Designing a minibinder against a mushroom gag domain

A tryptophan near the start of the target's chain stands out in this site, with binder side chains gathered around its broad ring. The target is a retrotransposon gag domain-containing protein from Pleurotus eryngii, possibly just one domain of it, and the binder has 83 residues in three helices. All structures here, and all verdicts on whether binding rises, falls or holds, are computed rather than measured.

Target: MDWDTYKEQMRSIFLPVNSEYTTRMSILRMKQGSRPFIDYTLDVMGKNNLLARTDSFMNDDFIRNAIEAGMEADLAVECHRENTNSVVAFKAWMDEVKHLDEKR

Starting binder: DELKRSLESQRASLEADLASVESVRVSPSSRREKELFKEALEDFIDAIDDVLESEDRDRETTQRAFERLARALKELVRVLMSD

Predicted starting complex, target first:
């Protein structure tokens, strides 16, 4: 096999993977900013659904970690104080944090 | 779990690619391209290992590992597209 043929085979493998990893990184860089926590999390989960039929799809635990990394700092402090990180189920955790966000 | 298995599968495929590239014939003018590609494969494997090792650490470490992984893949694609 010559080099040009090998490169073309490698392109067909890695270009799709690169597109998926780029989308995943864009999700991981999302921030809550000034918006309500629920709007932020729906946006994150919505973008992750673009990856749903790929090996790059992020499970609930991973999405939870991404949401925690991008949440508003004052909310994160309140979550730590209220020990919401002990909530195991993703949906229950999300509802608890949403409640804390709405109270403040 | 699924992400870990996917990365481990990707890592195994990259090791196979690294082995197979040794049998690829190159002209003297393409020798540097082949070496850059091999280096990019090795860096991508190392970046996967960083992500796998970050699993038990804080969120900042995990984020940095994913950023390194994305950069390694972009560099690999850049080398493949440079003619």
């Amino acid at each position: 096999m010559d080099w040009d043929t090998y490169k073309e085979q490698m392109r067909s493998i890695f270009l799709p993977v690169n597109s998926e990893y780029t989308t995943r990184m864009s999700i991981l860089r999302m921030k809550q900013g000034s918006r309500p926590f629920i709007d932020y999390t729906l946006d994150v989960m919505g973008k992750n659904n673009l990856l749903a039929r790929t090996d790059s799809f992020m499970n609930d635990d991973f999405i939870r970690n991404a949401i925690e990394a991008g949440m508003e700092a004052d909310l994160a402090v309140e979550c730590h104080r209220e020990n919401t990180n002990s909530v195991v189920a993703f949906k229950a955790w999300m509802d608890e944090v949403k409640h804390l966000d709405e109270k403040r | 779990d699924e992400l870990k298995r996917s990365l481990e599968s990707q890592r195994a495929s990259l090791e196979a690619d690294l082995a197979s590239v040794e049998s690829v014939r190159v002209s003297p003018s393409s020798r540097r391209e082949k070496e850059l590609f091999k280096e990019a494969l090795e860096d991508f494997i190392d970046a996967i290992d960083d992500v796998l090792e970050s699993e038990d650490r804080d969120r900042e470490t995990t984020q940095r590992a994913f950023e390194r992984l994305a950069r390694a893949l972009k560099e690999l694609v850049r080398v493949l597209m440079s003619d």

The tryptophan is the target's Trp3. From there the site runs past Tyr6, Met10, Phe14 and Tyr21 to Leu28, Phe62 and a loop containing Asp55. Each mutant makes one substitution in the running best, initially the starting binder, and is compared with it.

1. S6G removes the side chain of the binder's Ser6, which rests against the target's Asp55 from helix 1. At a first pass, the prediction is that this helps binding, and S6G becomes part of the running best. Gly6 only grazes Asp55 and no contact is gained. Perhaps the loop benefits from extra room, but the contacts do not explain the improvement.

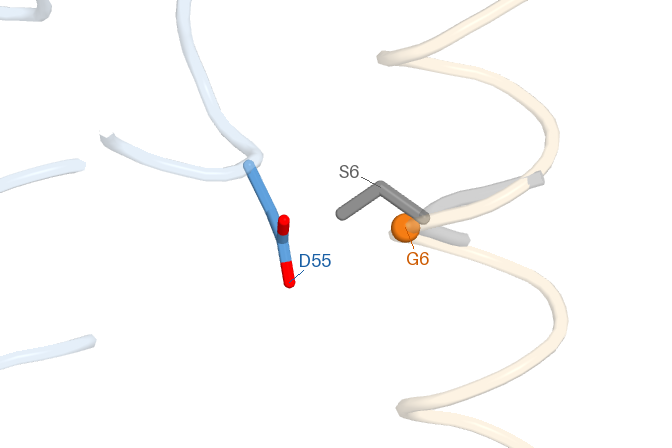
S6G beside the target's Asp55, with the old side chain in gray, the new residue in orange and target residues in blue. Here and below, any dashes link polar atoms that lie close in one sampled model; a bond that most other predictions lack is treated as absent in the text.

2. E2R reverses the charge of the binder's Glu2, which just brushes the target's Asp55 and Phe57. We'd expect this mutant to bind more strongly than the running best, so it is carried forward. Arg2 hydrogen-bonds to the backbone of the target's Ala52 and Thr54 and lies against Phe57, while the binder's Leu3 gains contact with the target's Arg24. A long, positive hydrogen-bond donor plausibly suits backbone carbonyls and a nearby aspartate better than an acid does.

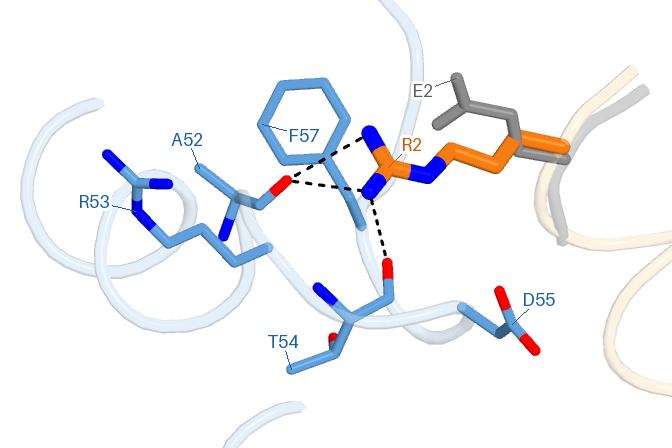
E2R with the target's Ala52, Arg53, Thr54, Asp55 and Phe57.

3. S30D puts an acid in place of the binder's Ser30, which touches the target's Trp3 from helix 2. The complex is predicted to form about as readily, and the running best stays. Asp30 still touches Trp3, though the binder's Leu3 loses the target's Arg24. Either small polar side chain apparently serves here.

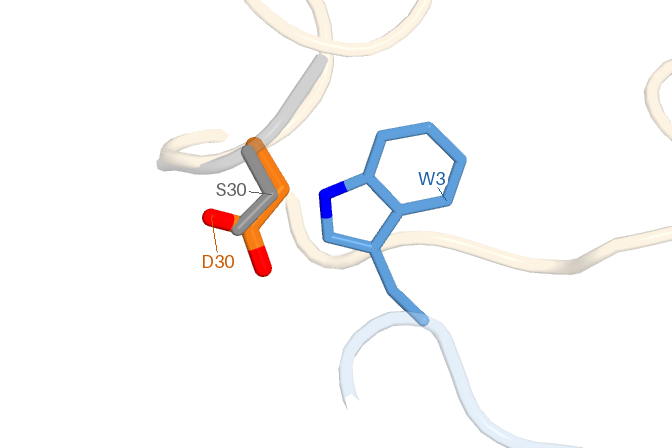
S30D beside the target's Trp3.

4. L7D introduces a charge at the binder's Leu7, in helix 1, which has only glancing contact with the target's Tyr21. The modelled binder holds the target far less tightly, and Leu7 stays. Asp7 hardly reaches Tyr21 either. Elsewhere, the binder's Arg59 gains a hydrogen bond to the target's Asn65, but its Arg2 and Leu73 lose the target's Ala52 and Phe14, respectively. The leucine may support the binder's own hydrophobic packing, which an aspartate would disturb.

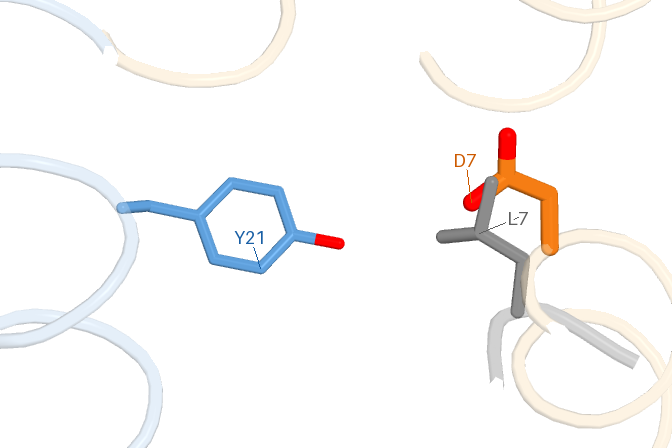
L7D near the target's Tyr21.

5. L3R replaces the binder's Leu3, which nestles against the target's Arg24 and Phe62. I'd call this a large predicted loss for binding, and it is dropped. Arg3 sits close to the target's Arg24, so repulsion and lost nonpolar contact are the likely causes. The binder's Arg2 also trades its backbone hydrogen bonds for a salt bridge with the target's Asp55, and its Phe66 loses the target's Leu28.

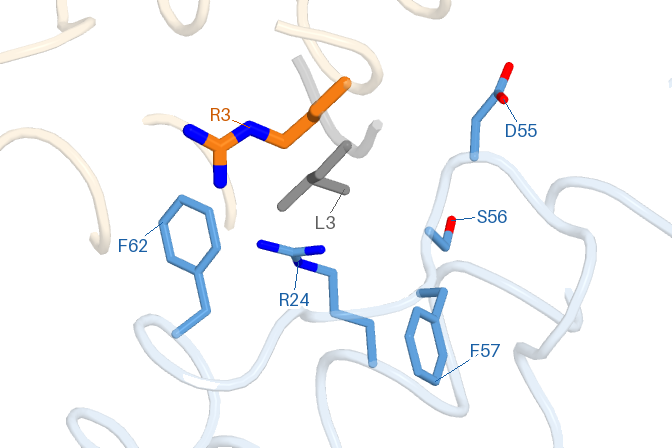
L3R among the target's Arg24, Asp55, Ser56, Phe57 and Phe62.

6. A70K lengthens the binder's Ala70, which meets the target's Met25 from helix 3. The upshot is weaker predicted binding, so alanine is retained. Lys70 hydrogen-bonds to the target's Asn18 and Thr22 and touches Tyr21 and Met25, yet the binder's Leu73 and Val77 both lose the target's Phe14. The long side chain probably shifts the helix, buying polar contacts at the expense of more valuable hydrophobic ones.

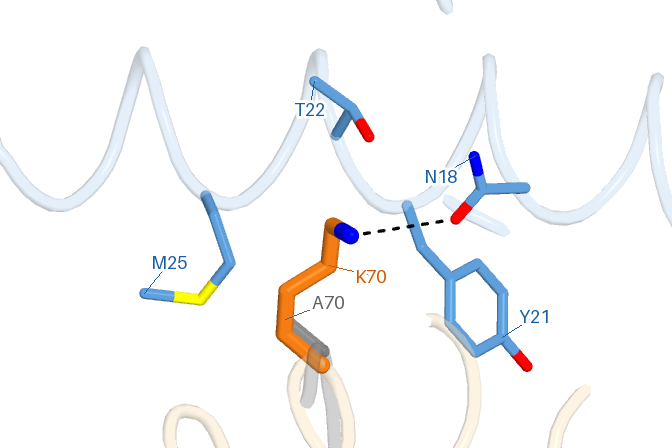
A70K with the target's Asn18, Tyr21, Thr22 and Met25.

7. F37Y adds a hydroxyl to the binder's Phe37, in helix 2, whose ring sits against the target's Trp3, Tyr6 and Met10. On a quick look, the prediction is neutral for binding, and Phe37 remains. Tyr37 keeps those neighbours and hydrogen-bonds to Tyr6, and the binder's Arg25 gains a backbone bond with Trp3. However, the binder's Asp17 and Ser20 lose their hydrogen bonds to Tyr6, so gains and losses may cancel.

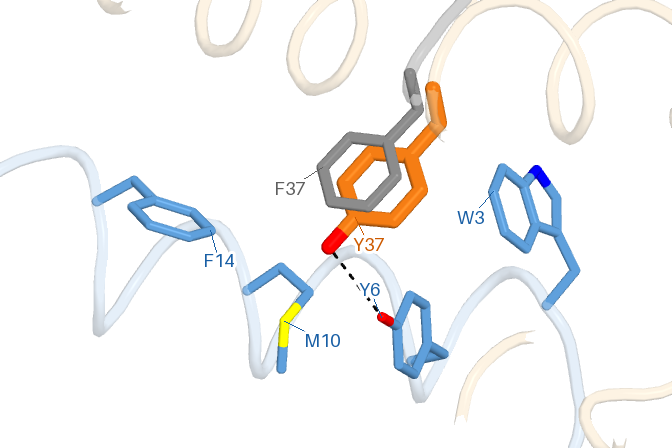
F37Y among the target's Trp3, Tyr6, Met10 and Phe14.

8. L7F places an aromatic ring at the binder's Leu7, the residue that skims the target's Tyr21. We'd expect binding on par with the running best, which is unchanged. Phe7 leans on the target's Arg24, to no evident benefit. Together with L7D, this suggests that the position needs hydrophobic character more than a particular shape.

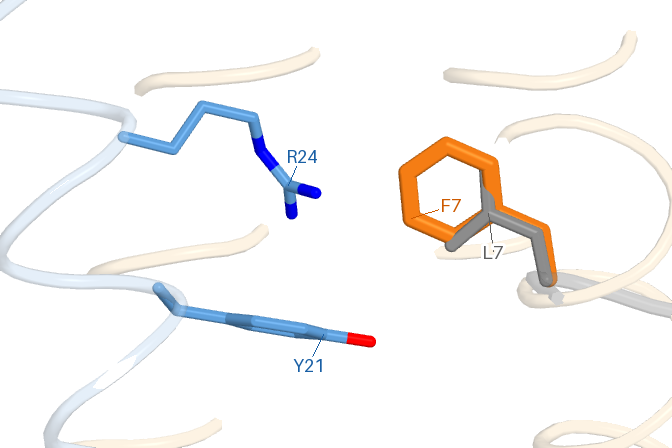
L7F with the target's Tyr21 and Arg24.

9. E33Y replaces the binder's Glu33, in helix 2, which touches the target's Trp3 and Lys7, hydrogen-bonding to the first and forming a salt bridge with the second. The complex is predicted to form much less readily, so Glu33 is kept. Tyr33 merely rests on Trp3, and a distant salt bridge from the binder's Glu67 to the target's Arg29 also disappears. A carboxylate can engage both the indole NH and the lysine's charge, a double role that tyrosine seems unable to fill.

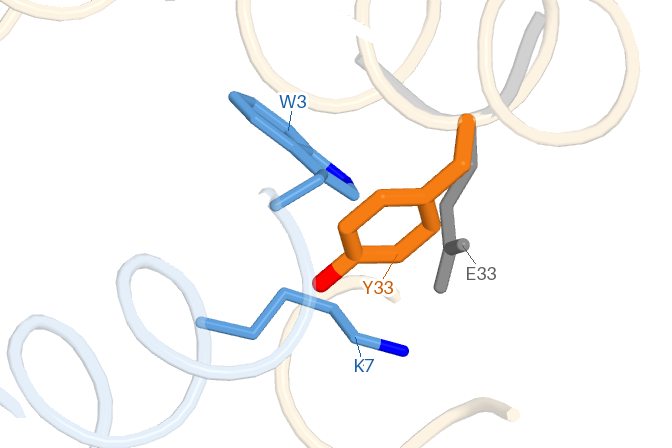
E33Y beside the target's Trp3 and Lys7, with the old binder laid onto the new pose.

10. L80K changes the binder's Leu80, near the end of helix 3, which fits among the target's Lys7, Met10, Arg11 and Phe14 and has a backbone hydrogen bond to Arg11. The mutant is predicted to bind far less tightly and is set aside. It has no reliable modelled placement, so its contacts are unknown. A positive charge would presumably be unwelcome in a greasy hollow flanked by basic residues.

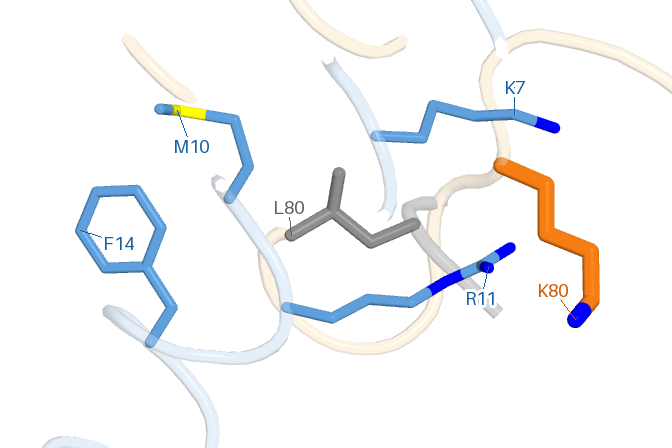
L80K laid onto the earlier design's pose, with the target's Lys7, Met10, Arg11 and Phe14.

11. R2M puts an uncharged chain in place of the binder's Arg2, which bonds to the backbone of the target's Ala52 and Thr54 and contacts Phe57. I'd count this as a predicted loss for binding, and Arg2 stays. Met2 only brushes the target's Thr54 and Asp55, and the binder's Leu3 loses the target's Arg24. Since both glutamate and methionine fare worse, arginine's advantage probably comes from its guanidinium group, beyond mere length or removal of an acid.

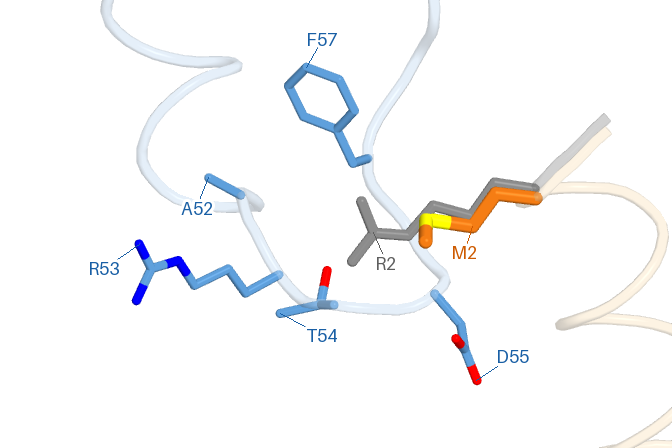
R2M with the target's Ala52, Arg53, Thr54, Asp55 and Phe57.

12. V77A trims the binder's Val77, which presses on the target's Phe14 and Asn18 from helix 3. The result is much worse predicted binding, so valine is retained. The mutant cannot be placed on the target with confidence. A reasonable guess is that alanine leaves a gap beside Phe14, showing how much a little nonpolar bulk can matter.

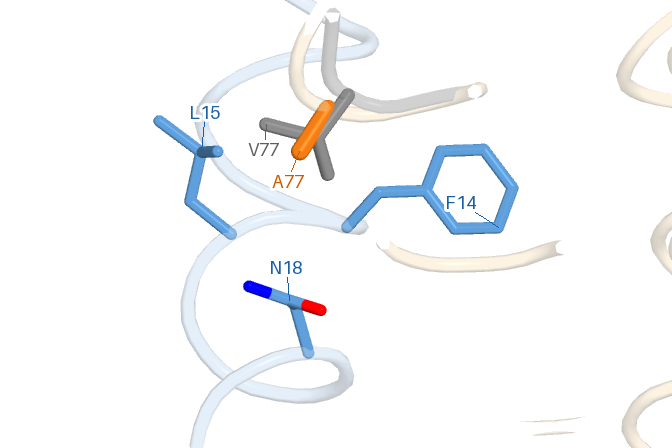
V77A with the target's Phe14, Leu15 and Asn18.

13. K74Q removes the charge from the binder's Lys74, in helix 3, which lies at the fringe of the target's Asn18 and Thr22. A first reading of the prediction shows little change in binding, and the running best stands. Gln74 is just as peripheral, so the charge probably contributes little. The binder's Leu3 again loses the target's Arg24, a contact that seems dispensable by itself.

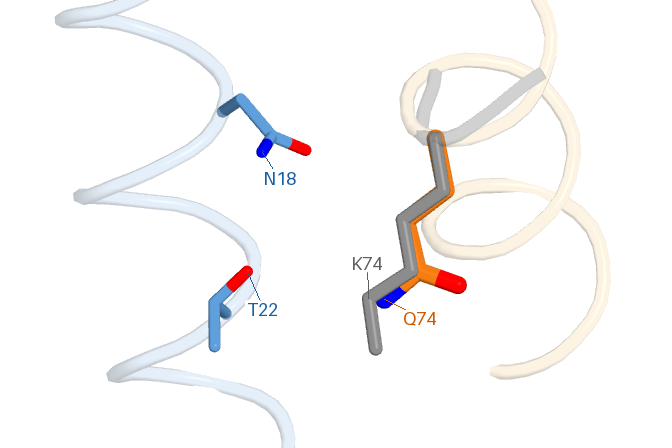
K74Q near the target's Asn18 and Thr22.

14. R59F exchanges the binder's Arg59, a helix 3 residue salt-bridged to the target's Glu68, for an aromatic one. We'd expect stronger binding than the running best's, and R59F joins S6G and E2R. Phe59 settles against the target's Phe62, Asn65, Ala66 and Ala69. The binder also gains hydrogen bonds to the target's backbone, from Arg25 to Met1 and Trp3, and from Gln63 to Leu28. Covering this largely nonpolar patch is probably worth more than the salt bridge, for which water competes.

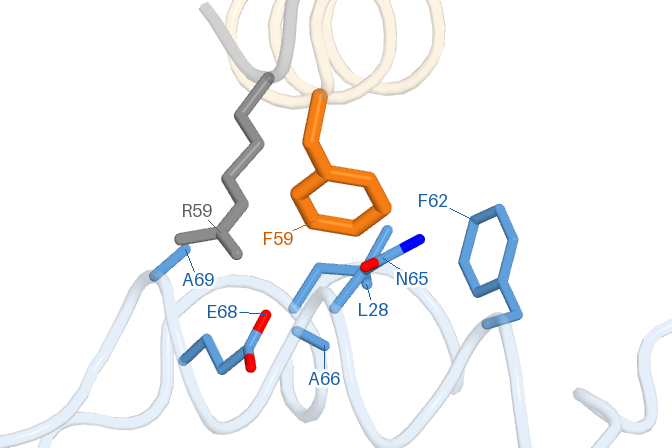
R59F with the target's Leu28, Phe62, Asn65, Ala66, Glu68 and Ala69.

15. K34V shortens the binder's Lys34, which lies along the target's Trp3 from helix 2. The modelled complex should form about as readily, and the substitution is not adopted. Val34 still meets Trp3, although the binder's Val26 no longer does. The ring seems to want contact with carbon atoms here, which either side chain supplies.

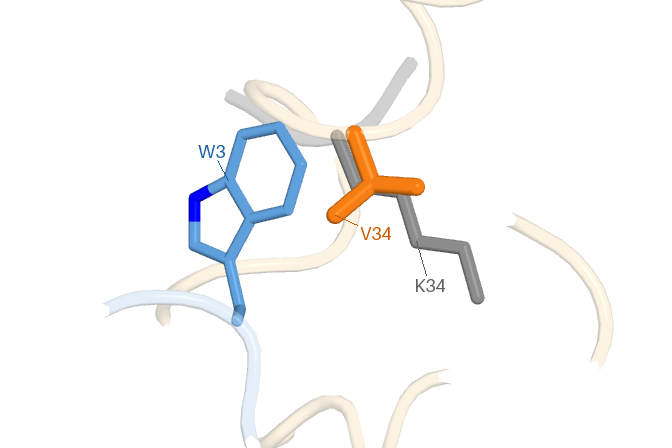
K34V beside the target's Trp3.

16. F66Y adds a hydroxyl to the binder's Phe66, which sits among the target's Arg24, Leu28 and Phe62 on helix 3. The binder is predicted to hold the target about as tightly, so Phe66 remains. Tyr66 keeps the same partners, while the binder's Glu33 loses its packing against the target's Lys7. The ring likely does the work, and the hydroxyl finds no hydrogen bond across the interface.

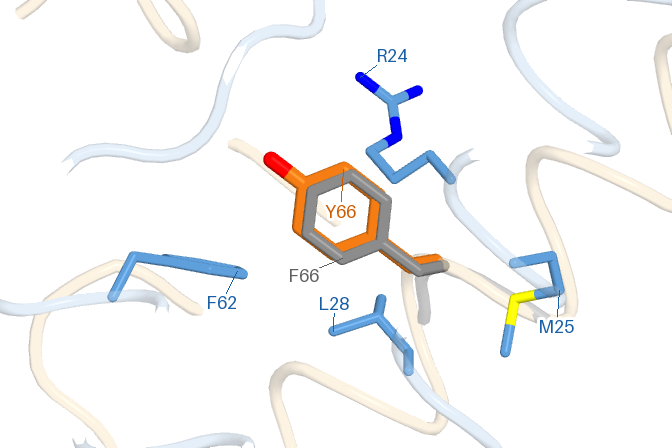
F66Y among the target's Arg24, Met25, Leu28 and Phe62.

17. L73Q puts an amide at the binder's Leu73, in helix 3, which is tucked against the target's Phe14, Val17, Asn18 and Tyr21. I'd call this a large loss in predicted binding, and Leu73 stays. No trustworthy pose emerges for the mutant. Glutamine is close to leucine in size, so the likely problem is burying a polar group in a mostly hydrophobic pocket.

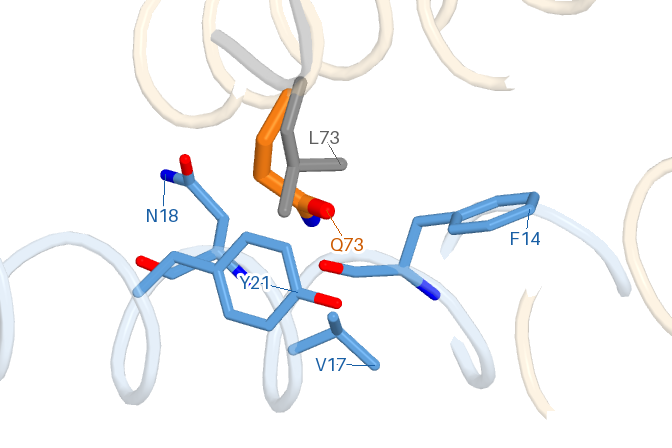
L73Q laid onto the earlier design's pose, with the target's Phe14, Val17, Asn18 and Tyr21.

The best design overall is E2R+S6G+R59F, which has a confidently modelled interface and is predicted to bind far better than the starting binder.

Final binder: DRLKRGLESQRASLEADLASVESVRVSPSSRREKELFKEALEDFIDAIDDVLESEDRDFETTQRAFERLARALKELVRVLMSD

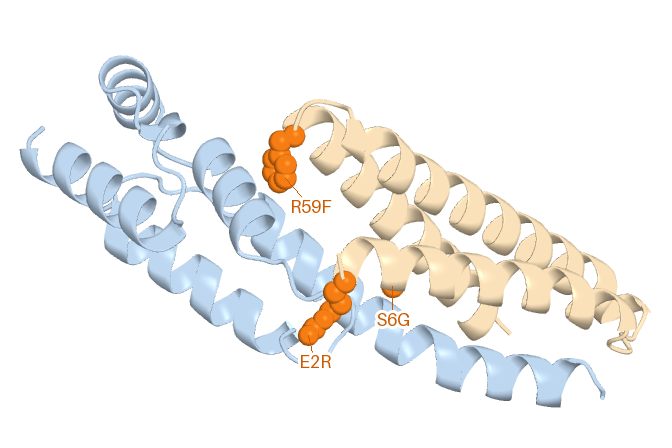
The whole final complex, with the target in pale blue, the binder in pale orange and the side chains that differ from the start as orange spheres.

The predictions favor a hydrophobic face on the binder's helix 3, with Leu73, Val77 and Leu80 surrounding the target's Phe14 and a small residue at position 70. They also favor the binder's Phe59, a ring at position 66 and Leu3 around the target's Phe62. Binder position 7 accepts leucine or phenylalanine.

Polar groups are favored where they have well-matched partners: the binder's Glu33 at the target's Trp3 and Lys7, and its Arg2 at the backbone of the target's Ala52 and Thr54. Glycine is preferred to serine at binder position 6, beside that loop. Binder position 37 takes either phenylalanine or tyrosine, and positions 30, 34 and 74 tolerate the substitutions tried.

The predictions argue against charged or polar side chains at binder positions 3, 7, 73 and 80, especially positive ones near the target's Lys7, Arg11 and Arg24. They also argue against shrinking the binder's Val77, giving up its Glu33, or adding hydrogen bonds at the cost of packing around the target's Phe14.